Shaping a nanobody against a Bacillus IDEAL domain protein

The target is an IDEAL domain-containing protein from an unclassified Bacillus, possibly just one domain of it. Its site lies mainly on strands and loops, with a helix alongside, and mixes hydrophobic and charged side chains. The binder is a nanobody of 126 residues, numbered sequentially rather than by an antibody scheme.

Target sequence: MFKSGDWIIDNNSGTFGTVSNVFVDGVTAHFGRRVVIRTFDQISLAPVEIPQEDLLAMQHLAVETGDLEWFCELGKRLGVDVHG

Starting binder: QVQLQESGGGLVAAGGSLRLSCAASGNTFGIQLMGWYRQAPGKERELVASIDDEGNAIYADSVKGRFTISRDNAKNTVYLAMASLKPEDTAVYYCAAYDDEGDYDPDDWPDFYQYWGQGTQVTVSS

All structures and binding changes here are computational predictions, unconfirmed by measurement. Each round makes substitutions in the best design so far and is compared with it.

Problem 1. What is the predicted consequence for binding of D to Y at position 52 and D to E at 100?

Solution. Binding becomes weaker, and no reliable pose emerges. Binder D52, in CDR2, originally rests against target V36 and I37, hydrogen bonds to the I37 backbone and pairs with R38. A bulky, neutral tyrosine may not fit there, though the CDR3 substitution could also contribute.

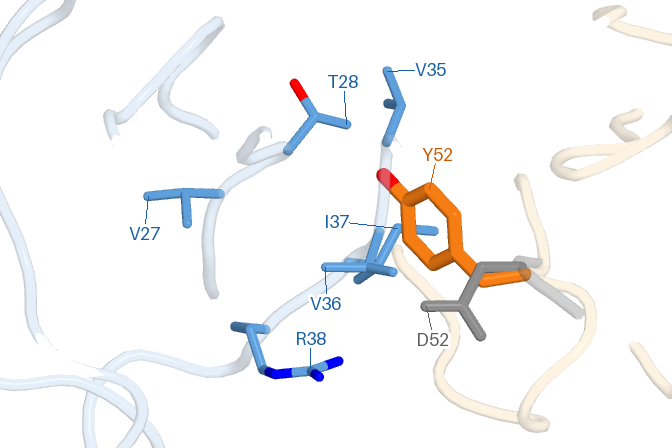
D to Y at 52 on the earlier pose, near target V36, I37 and R38, with the old side chain gray, the new orange and the target blue. Only one of the repeated predictions is pictured each time, with dashes for its possible hydrogen bonds; the description keeps to bonds found in a majority of the models.

Problem 2. Would you estimate that D to N at position 52, P to S at 106 and W to F at 109 strengthen, weaken or preserve binding?

Solution. They weaken it, by this estimate, leaving the pose uncertain. Binder P106 and W109 have no stable target contacts beforehand. Asparagine keeps the size of D52 but loses the charge that attracts target R38, a possible cause.

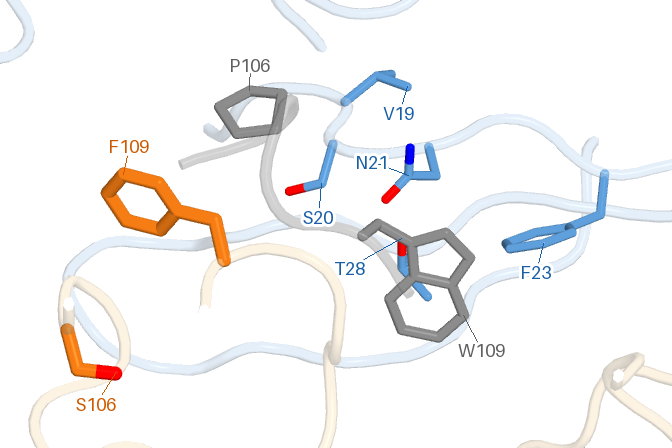
W to F at 109 and P to S at 106 on the earlier pose, near target S20, N21 and F23.

Problem 3. What is the predicted binding effect of D to S at position 53 and D to K at 100?

Solution. None, or nearly so. The binder loses the salt bridge from 53 to target R34 and the hydrogen bond from Q32 to the target V35 backbone. Its K100 lies against target R33, replacing a backbone hydrogen bond. These bonds seem dispensable here, but the starting design stays.

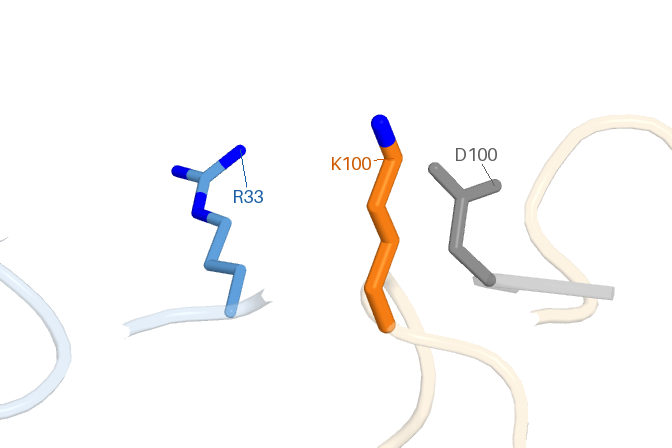
D to K at 100, beside target R33.

Problem 4. Are L to V at position 33, Y to N at 104 and P to A at 106 bad news for predicted binding?

Solution. Yes, it is bad news, and the binder cannot be placed reliably. Binder L33, in CDR1, originally meets target I37, while Y104 leans on target R33. Smaller side chains may leave both uncovered.

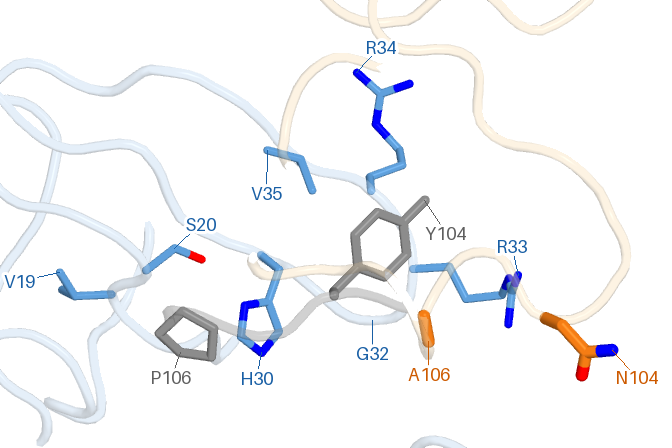
P to A at 106 and Y to N at 104 on the earlier pose, near target H30, R33 and V35.

Problem 5. What consequence do I to L at position 58 and F to P at 112 have for modelled binding?

Solution. Binding becomes much stronger, and both are carried forward. In CDR2, I58 meets target F23 and I37; leucine, branching farther from its backbone, also reaches D25, G26 and V27. In CDR3, proline grazes target S20, N21 and H30, where phenylalanine had no lasting contact. Binder Y98 gains target H30, and P110 gains target S4. A better hydrophobic fit and a stiffer loop may both help.

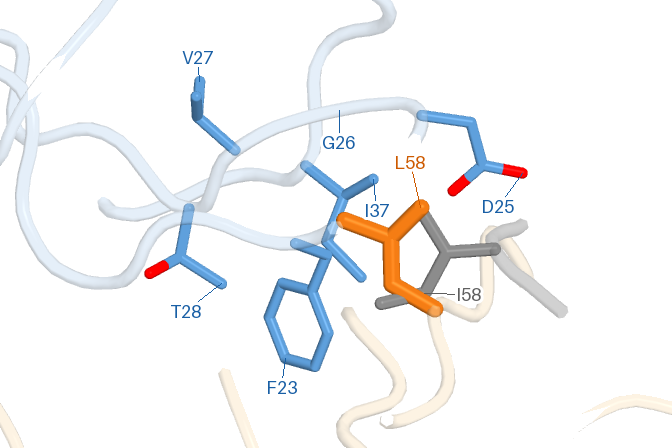
I to L at 58, among target F23, D25, G26, V27 and I37.

Problem 6. What is your estimate for D to K at position 52 and P to N at 110: stronger, weaker or preserved binding?

Solution. Far weaker, by this estimate, with no dependable pose. Lysine puts a long, positive chain where binder D52 bonds to the target I37 backbone. Replacing P110, which sits against target S4 and S20, may also loosen CDR3.

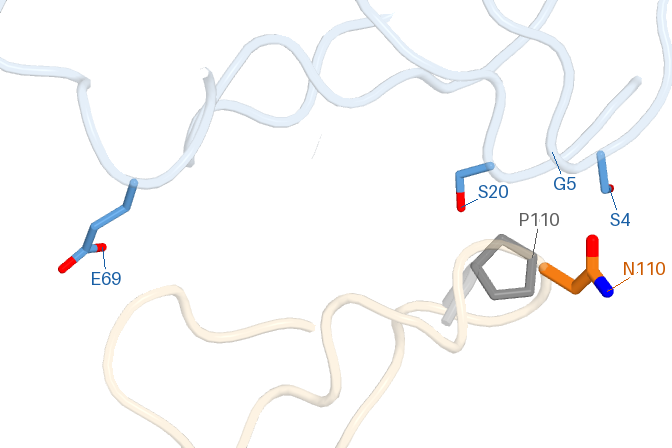
P to N at 110 on the target surface near S4, G5 and S20.

Problem 7. Briefly, what is the expected binding effect of L to F at position 58 and P to F at 112?

Solution. A steep decline, and the pose becomes uncertain. An aromatic ring may crowd the space leucine fills between target F23 and I37. Restoring F112 also removes the new proline, so either could be responsible.

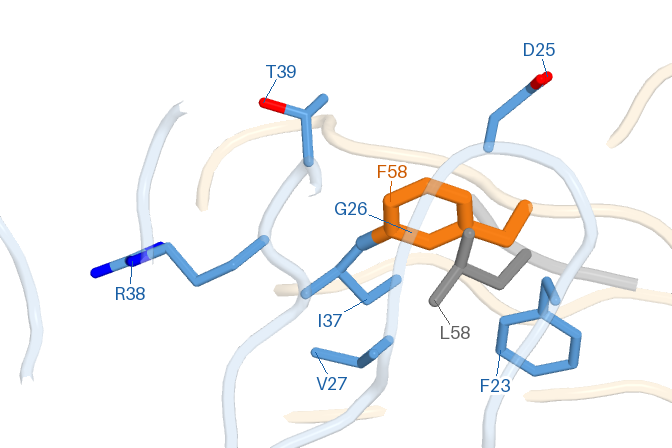
L to F at 58, near target F23, V27 and I37.

Problem 8. Are D to S at position 99 and D to E at 100 bad news for computed binding?

Solution. No, it is good news, and both are kept. The contacts explain little: binder residue 99 still only brushes target R33, and the backbone of 100 still bonds to it. Binder P112 now settles against target S20, perhaps reflecting a small CDR3 adjustment.

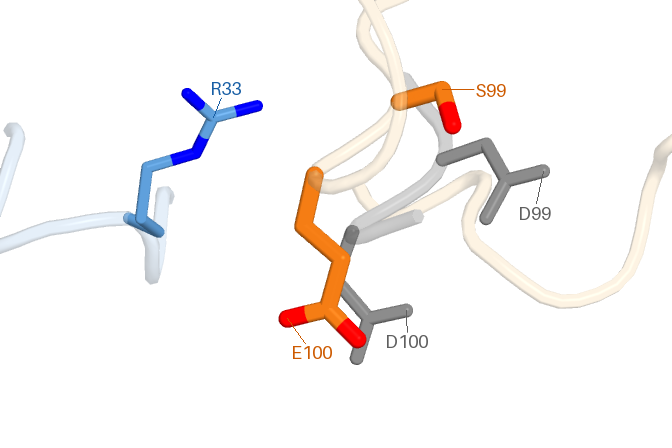
D to E at 100 and D to S at 99, beside target R33.

Problem 9. What do L to V at position 58 and Y to G at 113 do to predicted binding?

Solution. Binding becomes much weaker. The shorter valine keeps target F23, G26 and I37 but misses D25 and V27. Binder L47, S50 and D61 also lose target N21, F23 and V24, respectively. Glycine gives up a faint touch on target N21 and may make CDR3 too flexible.

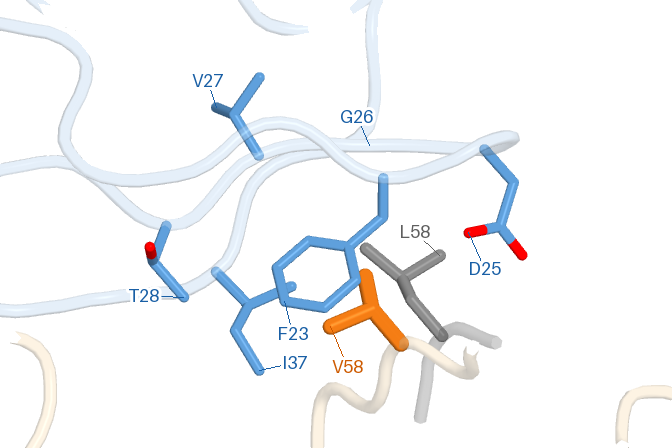
L to V at 58, near target F23, G26 and I37.

Problem 10. Would you expect D to E at position 105 and W to F at 109 to strengthen, weaken or preserve binding?

Solution. They weaken it, by this estimate. Binder position 105 has no stable contact either way. Phenylalanine keeps tryptophan's contact with target T18 and adds H30, but the binder P110 backbone loses its hydrogen bond to target S20. The larger ring may hold the loop in place better.

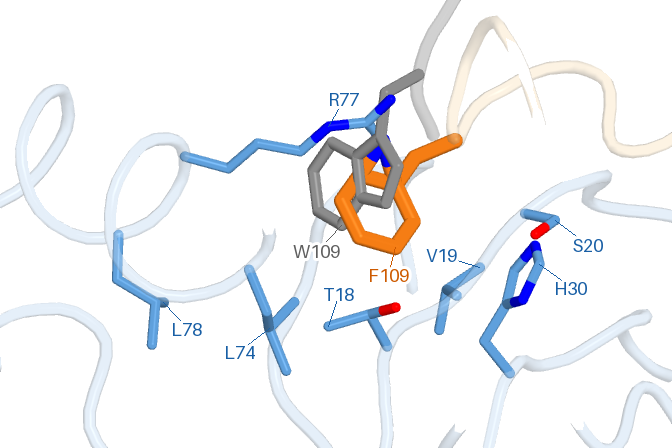
W to F at 109, near target T18, S20 and H30.

Problem 11. In brief, what is predicted for binding with Q to F at position 32 and S to R at 50?

Solution. A large decline, without a trustworthy pose. Phenylalanine has no polar group to repeat binder Q32's bond to the target V35 backbone. Round 3 tolerates losing that bond, so crowding seems likelier, perhaps from arginine where little S50 meets target F23.

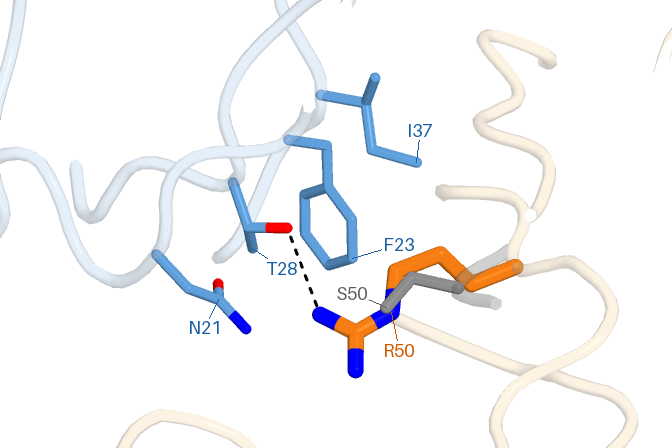
S to R at 50, near target N21, F23 and I37.

Problem 12. Are A to G at position 57 and Y to S at 113 bad news for modelled binding?

Solution. Yes, very bad news. Binder residue 57 still grazes target I37, while 113 leaves target N21. Binder D52 gains target V36, but L33, D61 and P112 lose target I37, V24 and S20, respectively. The substituted residues may support the loops more than they grip the target.

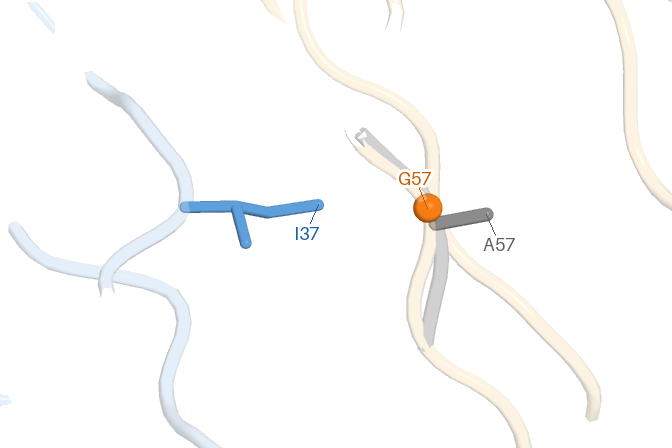
A to G at 57, beside target I37.

Problem 13. What is the computed consequence for binding of G to Q at position 102 and W to N at 109?

Solution. Binding becomes much weaker. The binder's backbone bond from 102 to target R33 fades to a light touch, and small, polar asparagine loses tryptophan's hold on target T18. Both glycine's backbone freedom and the aromatic surface may be missed.

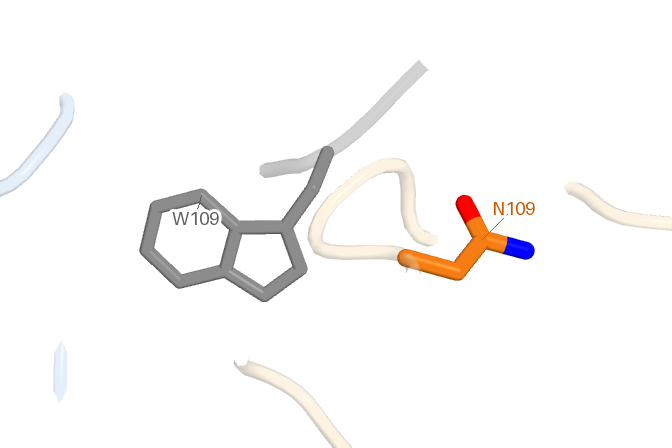
W to N at 109, with the old binder laid onto the new pose and no target residue near enough to draw.

Problem 14. By your estimate, do G to Y at position 102 and D to Y at 111 strengthen, weaken or preserve binding?

Solution. They greatly weaken it, by this estimate, and the pose is unresolved. Large rings replace the binder glycine bonded to target R33 and an aspartate skimming target N21. As in round 13, this CDR3 turn may need glycine.

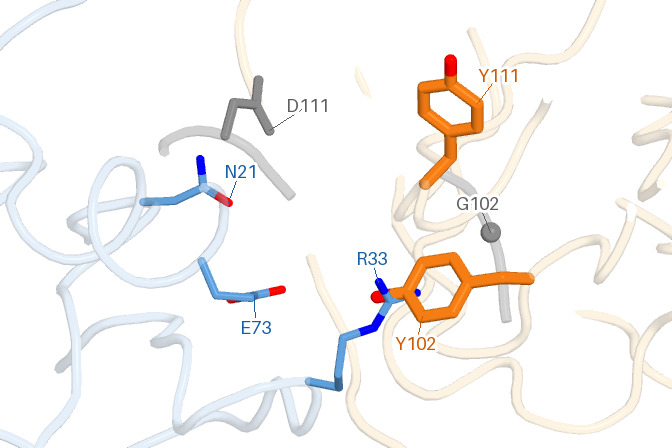
G to Y at 102 and D to Y at 111 on the earlier pose, near target N21, R33 and E73.

Problem 15. Sum up the predicted binding effect of A to W at position 57, Y to W at 104 and D to Q at 111.

Solution. A sharp decline. Binder W104 trades a slight touch on target R33 for contact with H30, Q111 hydrogen bonds to target N21, and W57 still only skims target I37. These contacts do not explain the loss.

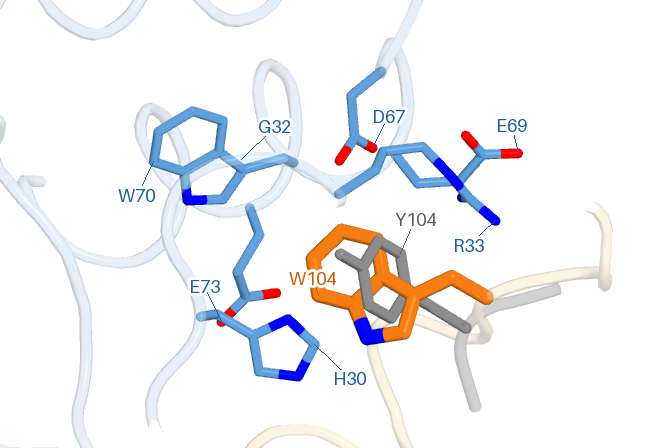
Y to W at 104, near target H30, R33 and W70.

Problem 16. Are E to D at position 100 and P to F at 112 bad news for expected binding?

Solution. Yes, very bad news. The binder's backbone bond from 100 to target R33 survives, but F112 loses proline's contacts with target S20 and V35, and binder S50 leaves target F23. Together with rounds 5 and 7, this points toward proline at 112 without isolating it.

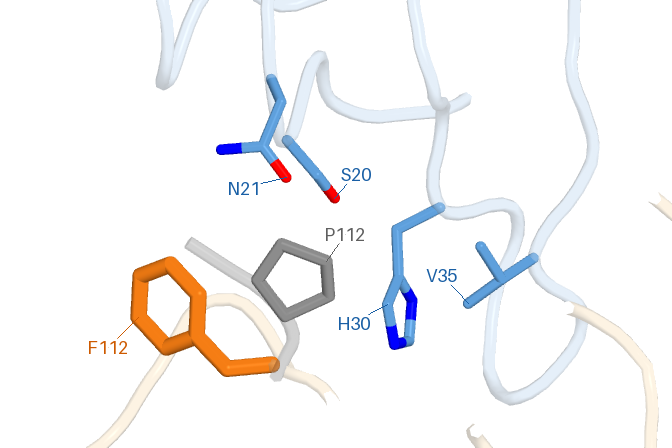
P to F at 112, near target S20, H30 and V35.

Problem 17. What consequence do Y to T at position 59, D to N at 111 and Q to N at 114 have for predicted binding?

Solution. Binding becomes stronger, and all three are kept. Binder T59 grazes target F23 but no longer V24, residue 111 still brushes target N21, and 114 has no lasting contact. Binder G102 even loses its bond to target R33, so the contacts leave the gain unexplained.

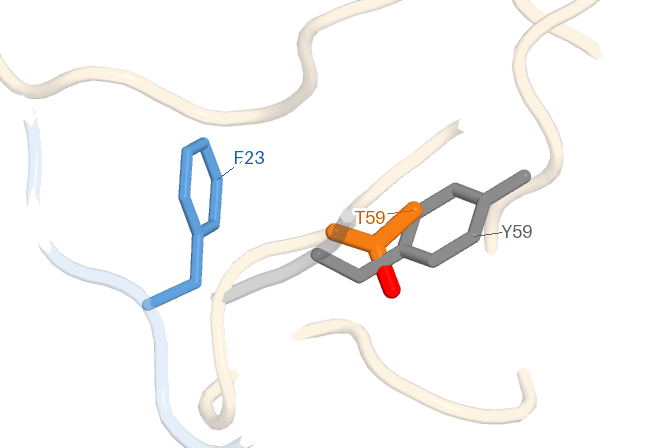
Y to T at 59, beside target F23.

Problem 18. Would you estimate that D to T at position 52 and E to S at 54 strengthen, weaken or preserve binding?

Solution. They weaken it, by this estimate. Threonine still touches target I37 but loses the bond to its backbone, while serine gives up salt bridges with target R34 and R38. Binder L33 and Y104 also lose target I37 and E69, respectively. Acidic side chains appear to suit this basic patch.

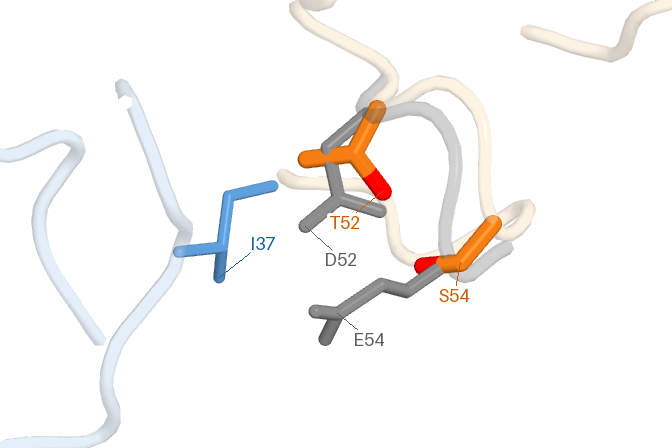
D to T at 52 and E to S at 54, with the old binder laid onto the new pose near target I37.

Problem 19. What is the modelled binding effect of L to A at position 58 and N to H at 111?

Solution. Decline. Alanine retains only target F23 from leucine's broad footprint, and binder P112 leaves target S20. New contacts, from binder H111 hydrogen bonding to target N21 and from D52 to target V36, apparently do not compensate.

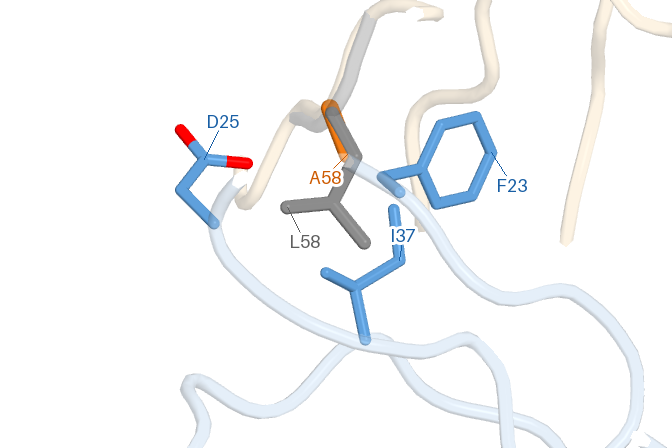
L to A at 58, with the old binder laid onto the new pose near target F23, D25 and I37.

The overall best comes from round 17, combining the substitutions of rounds 5, 8 and 17. It is predicted to bind far better than the start, with a confidently modelled interface.

Final binder: QVQLQESGGGLVAAGGSLRLSCAASGNTFGIQLMGWYRQAPGKERELVASIDDEGNALTADSVKGRFTISRDNAKNTVYLAMASLKPEDTAVYYCAAYSEEGDYDPDDWPNPYNYWGQGTQVTVSS

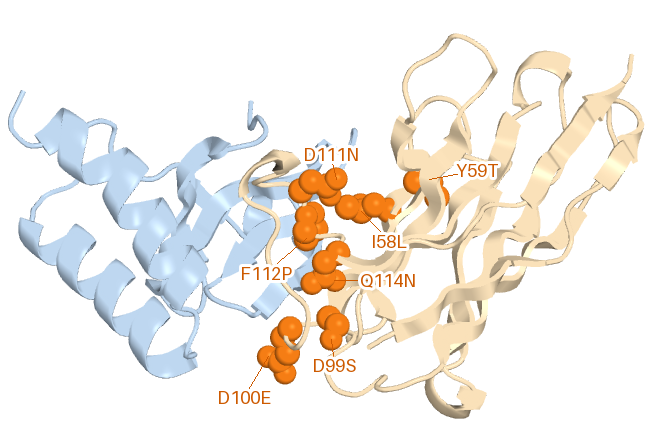
The whole final complex, with the target pale blue, the binder pale orange and side chains differing from the start as orange spheres.

Since substitutions always come in groups, preferences at single positions remain inferences. The predictions favor hydrophobic cover over target F23, V27 and I37, centered on binder L58 and supported by L33, L47 and a small S50. They favor binder D52 bonding to the target I37 backbone, E54 facing target R34 and R38, and K64 paired with target D25. In CDR3 they favor glycine at 102, prolines at 110 and 112 against target S20, and W109 across target T18, H30, W70 and E73.

The predictions argue against shrinking or enlarging binder L58, replacing D52, trimming W109 or Y113, and adding bulk at 50 or 102. An extra hydrogen bond to target N21 is not enough to offset losses elsewhere.